The target was a lipoprotein, or possibly one domain of it, from an unclassified Aeromicrobium.

Target sequence: MRPALVTTIIVLGLALGACGDNKEDKMRTIDEVASQARRDIDALAARLGSDPEVREDVITDCTPGQKDSGKDLIYTIHVTIEPGAMDRLKGEIADDLKADGWTVKEDAGSDSVRFAKGDATMGAEVWEDLGKASVGGSGGCVK

Starting nanobody, numbered sequentially along the chain: DVQLQASGGGSVQAGGSLRLSCVASQNIFSRSDWGWYRQVPGSQRERVALIFRDEEYTAGSVEGRFTISRDNAKNSIYLQMNNLKPEDSAVYYCRASFFFAYWGQGTQVTVSS

This is the structural model for those sequences.
Amino acid sequence: MRPALVTTIIVLGLALGACGDNKEDKMRTIDEVASQARRDIDALAARLGSDPEVREDVITDCTPGQKDSGKDLIYTIHVTIEPGAMDRLKGEIADDLKADGWTVKEDAGSDSVRFAKGDATMGAEVWEDLGKASVGGSGGCVK
Amino acid sequence: DVQLQASGGGSVQAGGSLRLSCVASQNIFSRSDWGWYRQVPGSQRERVALIFRDEEYTAGSVEGRFTISRDNAKNSIYLQMNNLKPEDSAVYYCRASFFFAYWGQGTQVTVSS
């Protein structure tokens, strides 16, 4: 990697000539990873706001432009929010996610909170002045 | 890791212009929400402008004065700042969206009256 984020990978395609040790034991399909990621992101969006609108739902290369870099889901939902959404996101929503095994990732922005669990990431950017938020993430790269 | 580096800051008289650049270590801007933020010491970073796929959102305080753009061939985004005011003085940062939400070092803009 450089584009190594994908190098911290658990990979289990049936890769010819690859070491098959833990890889076959941990093989997950992109469909399985994507389904879980959509559920997690949908749940976060439903906690944060209403009138969800899916803005992006695409399985794409883990490193843009590199076909052999694996596949990842990119999933983004736009929601309508009420005042106080950021406080809920940073407070009770974050607390519940931490109890469910998510960790808060560092983010210096005043508008957002991000979470990680294994290779999956998700989070929200909240624009209270616009009455909108974006909720999204990825399921983690699957090679 | 993806790294973002903003540059192009400097000192300018009120009414002047500056153009900031942000280069990414990987090609990420074509598939991200992205934008520009700024921060004055003692405050949180505030949103200046965003691109949400096809739509631009700008802060009211800079509307009509700041314009954003992207050059995919150079893995870069830009902030053109015109008619600068002393209150625009800040460290400016670029950001890709939350699934690639990385911050790098910012670039200082100082506008004197």

All structures and binding effects described here were computed, and none has been tested by experiment.

The first trial made two swaps in CDR2, L50V and F52P, and left predicted binding about the same. Both smaller side chains still rested against the target's Trp127, though position 52 gave up the target's His78. The binder shifted, gaining packing elsewhere but losing the salt bridge from its Arg95 to the target's Asp107. The starting design remained the parent sequence.

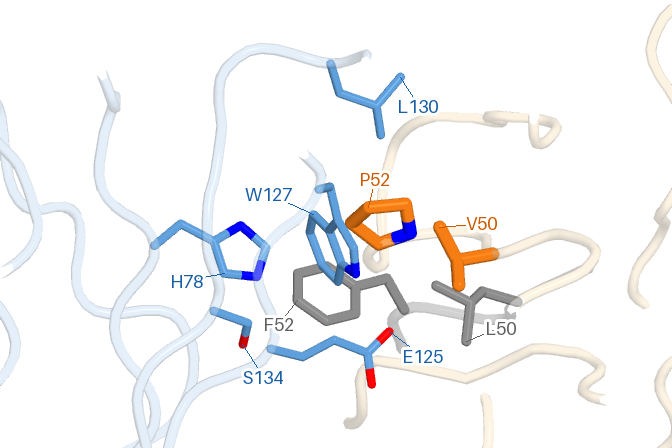
F52P and L50V near the target's His78 and Trp127, with old side chains in gray, new ones in orange and target residues in blue. Throughout, dashed lines are the polar contacts of just the one model drawn; the description keeps to bonds found in a majority of the models.

R53D in CDR2 and A101S in CDR3 together came out ahead in the prediction and were carried forward. The binder's Arg53 had paired with the target's Glu56. In a shifted pose, Asp53 instead formed a salt bridge with the target's Arg55 and hydrogen-bonded to its His78, plausibly offsetting the like charge of nearby Glu53. Position 101 lost its contact with the target's Arg114. Neither swap could be credited alone.

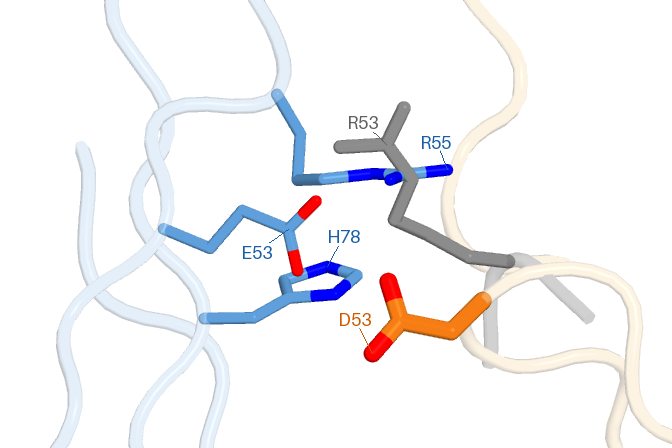
R53D beside the target's Glu53, Arg55 and His78, with the old binder laid onto the new pose.

With S30H in CDR1 and D53Y in CDR2, predicted binding was far weaker. The binder's Ser30 had made no steady contact, whereas a neutral, bulky tyrosine at 53 could not reproduce the aspartate's pairing with the target's Arg55. The variant could not be placed reliably on the target, so the cause remained uncertain.

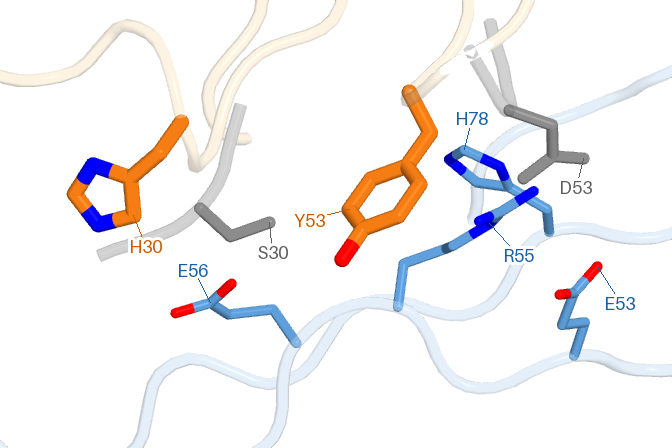
D53Y and S30H with the target's Glu53, Arg55, Glu56 and His78.

The single CDR1 swap D33N was predicted to stabilize the complex, and it entered the parent sequence. Like the aspartate, Asn33 hydrogen-bonded to the target's His78 and lay against its Trp127, although the bond to Ser134 disappeared. In the framework, Tyr37 switched from the target's Glu125 to Asp111, and Arg45 gained a backbone hydrogen bond to the target's Ala108. Shedding a negative charge while keeping a polar group may have suited this acid-rich surface.

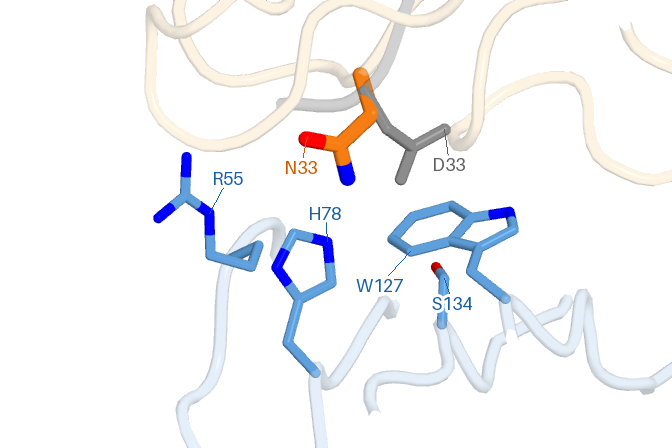
D33N among the target's Arg55, His78, Trp127 and Ser134.

F52L, in CDR2, was inferior to the parent sequence by the score. Leucine kept the phenylalanine's contacts with the target's Trp127 and Lys132 but no longer reached His78. The backbone bond between the binder's Arg45 and the target's Ala108 also went. Since proline had lost His78 too, with no net penalty in its paired trial, that loss alone was an incomplete explanation.

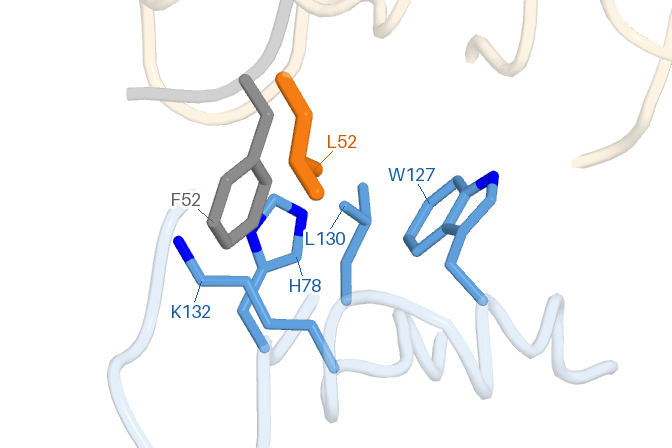
F52L with the target's His78, Trp127, Leu130 and Lys132.

Combining R31F in CDR1 with F100R in CDR3 gave weaker predicted binding. Phe31 leaned on the target's Glu56, which Arg31 had only grazed. Arg100, replacing a residue with no steady partner, formed a salt bridge with the target's Asp72 and touched its Ile74. However, the pose moved, and framework residues Tyr37 and Gln44 let go of the target's Asp111 and Ser110, which may have outweighed the new ion pair.

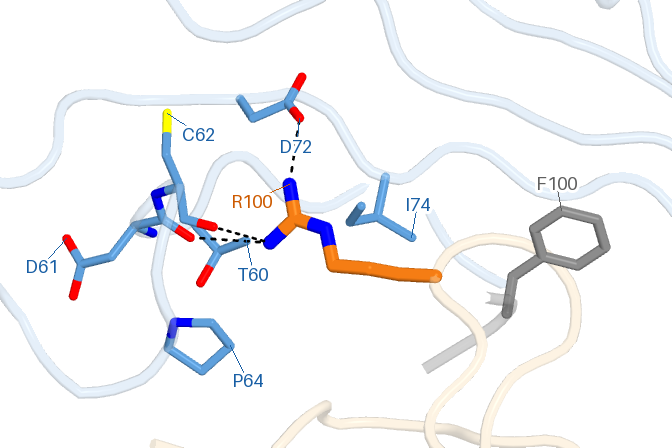
F100R near the target's Asp72 and Ile74, with the old binder laid onto the new pose.

The next trial paired R31F with F100I and came out behind in the prediction. Phe31 again met the target's Glu56, and Ile100 made a nonpolar contact with the target's Ile74. Hydrogen bonds appeared elsewhere, yet the same framework contacts with the target's Asp111 and Ser110 were lost. R31F, common to both trials, was the natural suspect, though it was never tried alone.

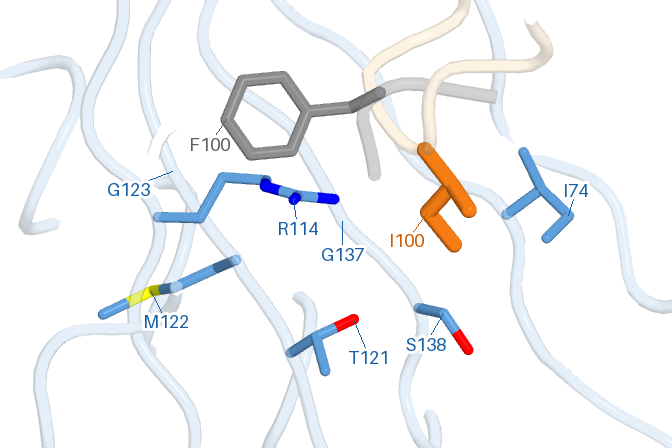
F100I with target residues including Ile74, Arg114, Thr121 and Ser138.

Y57H in CDR2 with F98L in CDR3 made no real difference to the score, and the parent sequence stayed. The binder's His57 covered the target's Leu130 as tyrosine had. Phe98 had only brushed the target's Glu56 and Ile74, while Leu98 settled against its Ala124, Glu125 and Ser134. The contacts did not explain why this added packing brought no gain.

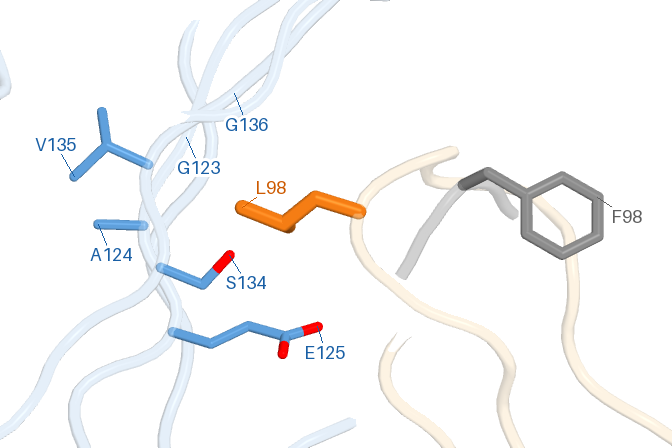
F98L by the target's Ala124, Glu125 and Ser134, with the old binder laid onto the new pose.

Adding a hydroxyl to two rings, through F52Y in CDR2 and F100Y in CDR3, left predicted binding essentially unchanged, and neither swap was kept. Tyr52 retained the phenylalanine's packing against the target's His78, Trp127 and Lys132, and Tyr100 picked up the target's Ile74. Neither hydroxyl found a hydrogen-bond partner on the target.

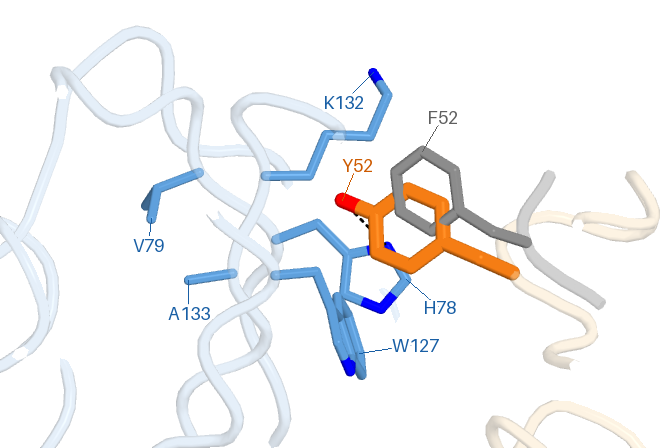
F52Y next to the target's His78, Trp127 and Lys132.

The CDR2 pair F52A and Y57H was superior by the score and joined the parent sequence. Ala52 touched only the target's Trp127, releasing His78 and Lys132, while His57 preserved the contact with the target's Leu130. The binder's Asp53 now formed a salt bridge with Lys132, and its Tyr37 regained the hydrogen bond to the target's Glu125. The very small alanine may have made room for that ion pair. Y57H had earlier been part of a neutral pair, which pointed toward F52A without isolating it.

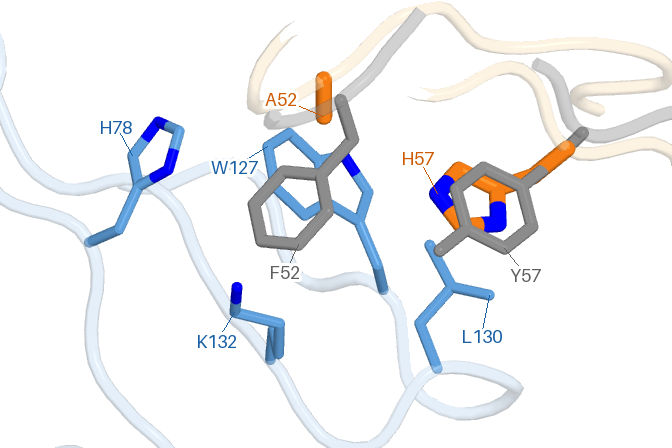
F52A and Y57H with the target's His78, Trp127, Leu130 and Lys132.

R31K in CDR1 and F100D in CDR3 were predicted to destabilize the complex greatly. In this parent sequence, Arg31 formed a salt bridge with the target's Glu56, whereas lysine merely touched that residue. Asp100 traded the phenylalanine's packing on the target's Thr121 for a salt bridge with its Arg114. The binder's Arg45 also lost its backbone bonds to the target's Ala108 and Ser110. Once more, a new ion pair apparently failed to repay a loosened framework.

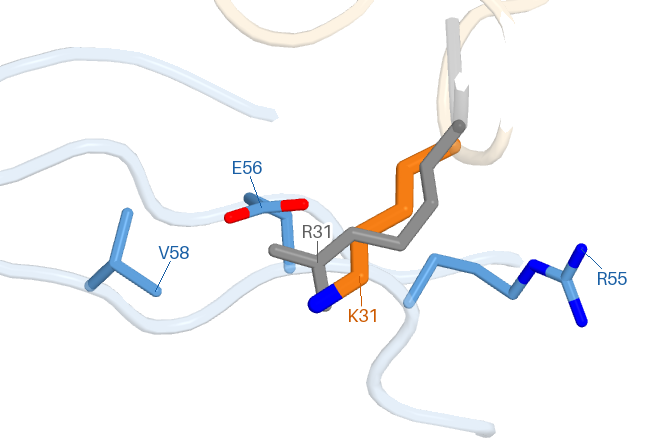
R31K near the target's Arg55, Glu56 and Val58.

Predicted binding was stronger after S32D and W34I, both in CDR1, and the two were retained. Ser32 had lacked a steady partner, but Asp32 formed a salt bridge with the target's Arg55. Position 34 had no lasting target contact as either tryptophan or isoleucine, and the binder's Phe99 gained packing on the target's Gly137. The charge pairing was the most visible explanation, although Ile34 could have helped indirectly by reshaping the loop.

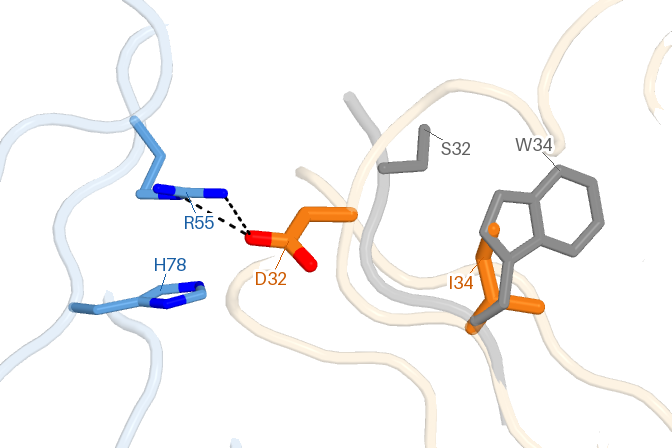
S32D and W34I with the target's Arg55 and His78.

A trial of D32F in CDR1 and D53G in CDR2 fell far behind in the prediction. Phe32 lost the salt bridge to the target's Arg55 and found no replacement. Gly53 scarcely reached Arg55, giving up the aspartate's bonds to that residue and to the target's Lys132 and His78. Removing both acids probably left this basic patch without a complementary partner.

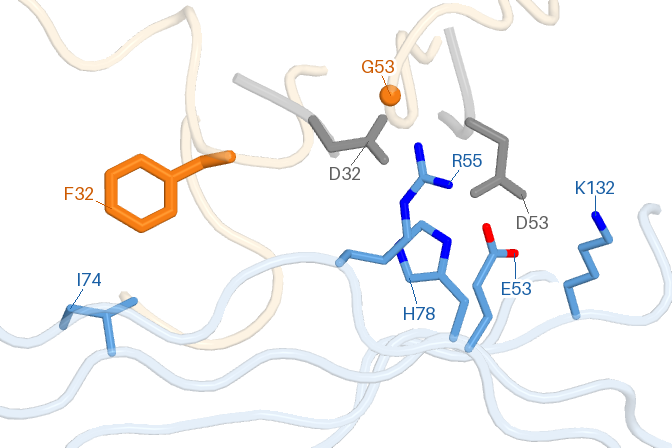
D53G and D32F with target residues including Arg55, His78 and Lys132.

D53G, this time with F99Y in CDR3, came out ahead in the prediction, and the pair was carried forward. Gly53 again surrendered the aspartate's polar contacts, and the binder's Asn33 left the target's His78 and Trp127. However, Tyr99 kept the phenylalanine's packing on the target's Ile74 and Gly137, added Gly136, and made a backbone hydrogen bond with Thr121. The binder's Phe100 reached the target's Ser138, and its Asp32 gained a backbone bond with the target's Glu56. Asp53 thus seemed dispensable when Asp32 remained and CDR3 fitted more closely.

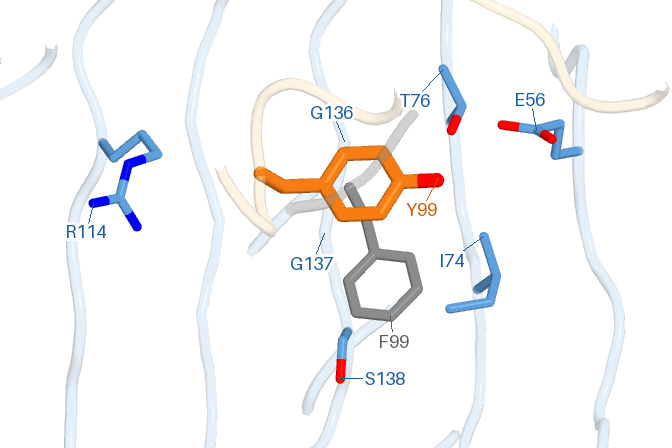
F99Y near the target's Ile74, Gly136 and Gly137, with the old binder laid onto the new pose.

F29L in CDR1 with F98L in CDR3 was inferior by the score. Position 29 had no steady target contact before or after. Phe98 by now lay across the target's strands, touching Gly123, Ala124, Glu125, Ser134 and Val135. Leucine lost the last two and met the target's Arg114 instead. Reduced coverage may have mattered now that the ring was well seated, unlike in the earlier F98L trial, though F29L could also have contributed.

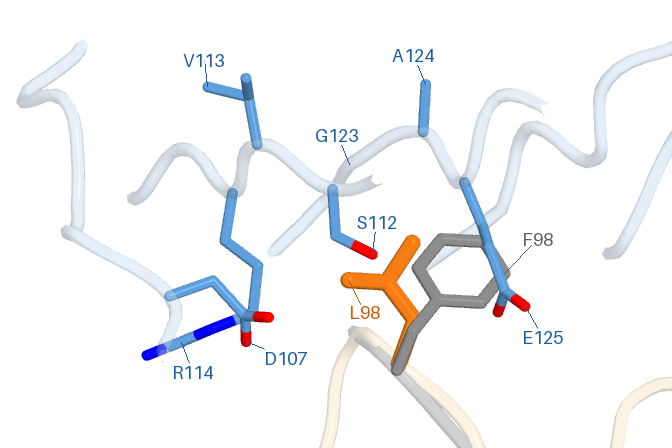
F98L with target residues including Arg114, Gly123, Ala124 and Glu125.

On its own, the CDR3 swap F98Q gave weaker predicted binding. Glutamine held none of the phenylalanine's contacts, and the binder's Phe100 came away from the target's Ser138. A restored salt bridge between the binder's Asp32 and the target's Arg55 did not make up the difference. A flexible, polar side chain appeared to be a poor substitute for a flat ring on these strands.

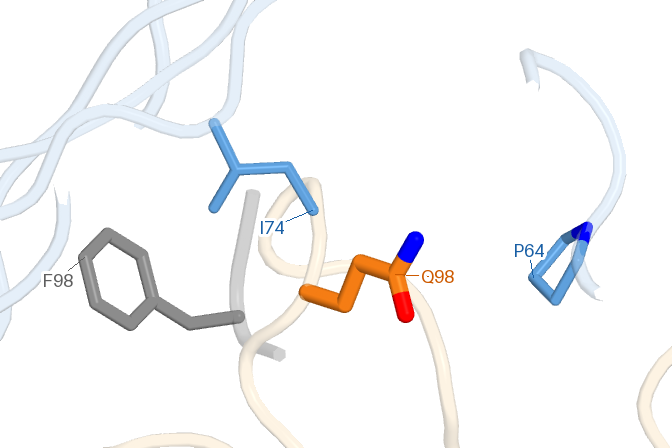
F98Q with the target's Pro64 and Ile74, the old binder laid onto the new pose.

The best design overall emerged from the D53G and F99Y trial. It had a confidently modeled interface and far stronger predicted binding than the start, from which it differed by S32D, D33N, W34I, F52A, R53G, Y57H, F99Y and A101S.

Final sequence: DVQLQASGGGSVQAGGSLRLSCVASQNIFSRDNIGWYRQVPGSQRERVALIAGDEEHTAGSVEGRFTISRDNAKNSIYLQMNNLKPEDSAVYYCRASFYFSYWGQGTQVTVSS

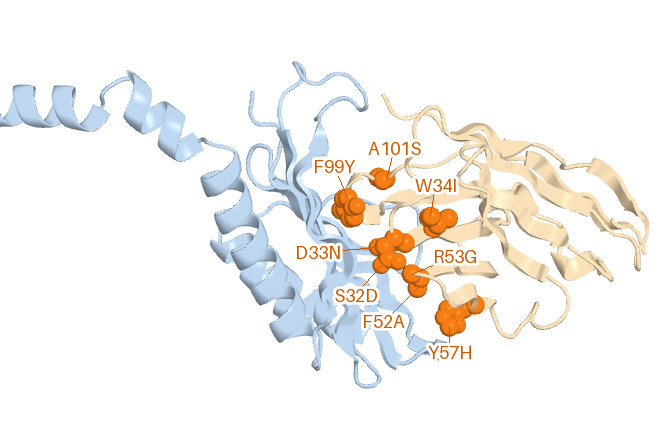
The whole final complex, with the target in pale blue, the binder in pale orange and side chains that differ from the start as orange spheres.

Against this target, the predictions favored an aromatic CDR3: Phe98 across the target's strands around Ala124 and Val135, with Tyr99 and Phe100 on its Ile74 and the Gly136 to Ser138 stretch. Near the target's Arg55, His78 and Ser134, they favored an acid at binder position 32 and a neutral amide at 33. The target's Trp127 was served by the binder's Leu50 and a small Ala52, and its Leu130 accepted histidine or tyrosine at 57.

The preferred designs also preserved the binder's polar anchors. Arg47 and Arg95 paired with the target's acids (Asp111 and Asp129, and Asp107 and Glu125, respectively), Tyr37 hydrogen-bonded to Asp111 and Glu125, and the Arg45 backbone held the target's Ala108 to Ser110 loop. The predictions disfavored leucine at 52, glutamine at 98, removing the acids at both 32 and 53, and replacing Arg31 and Phe100 together, even when the swaps created a new salt bridge.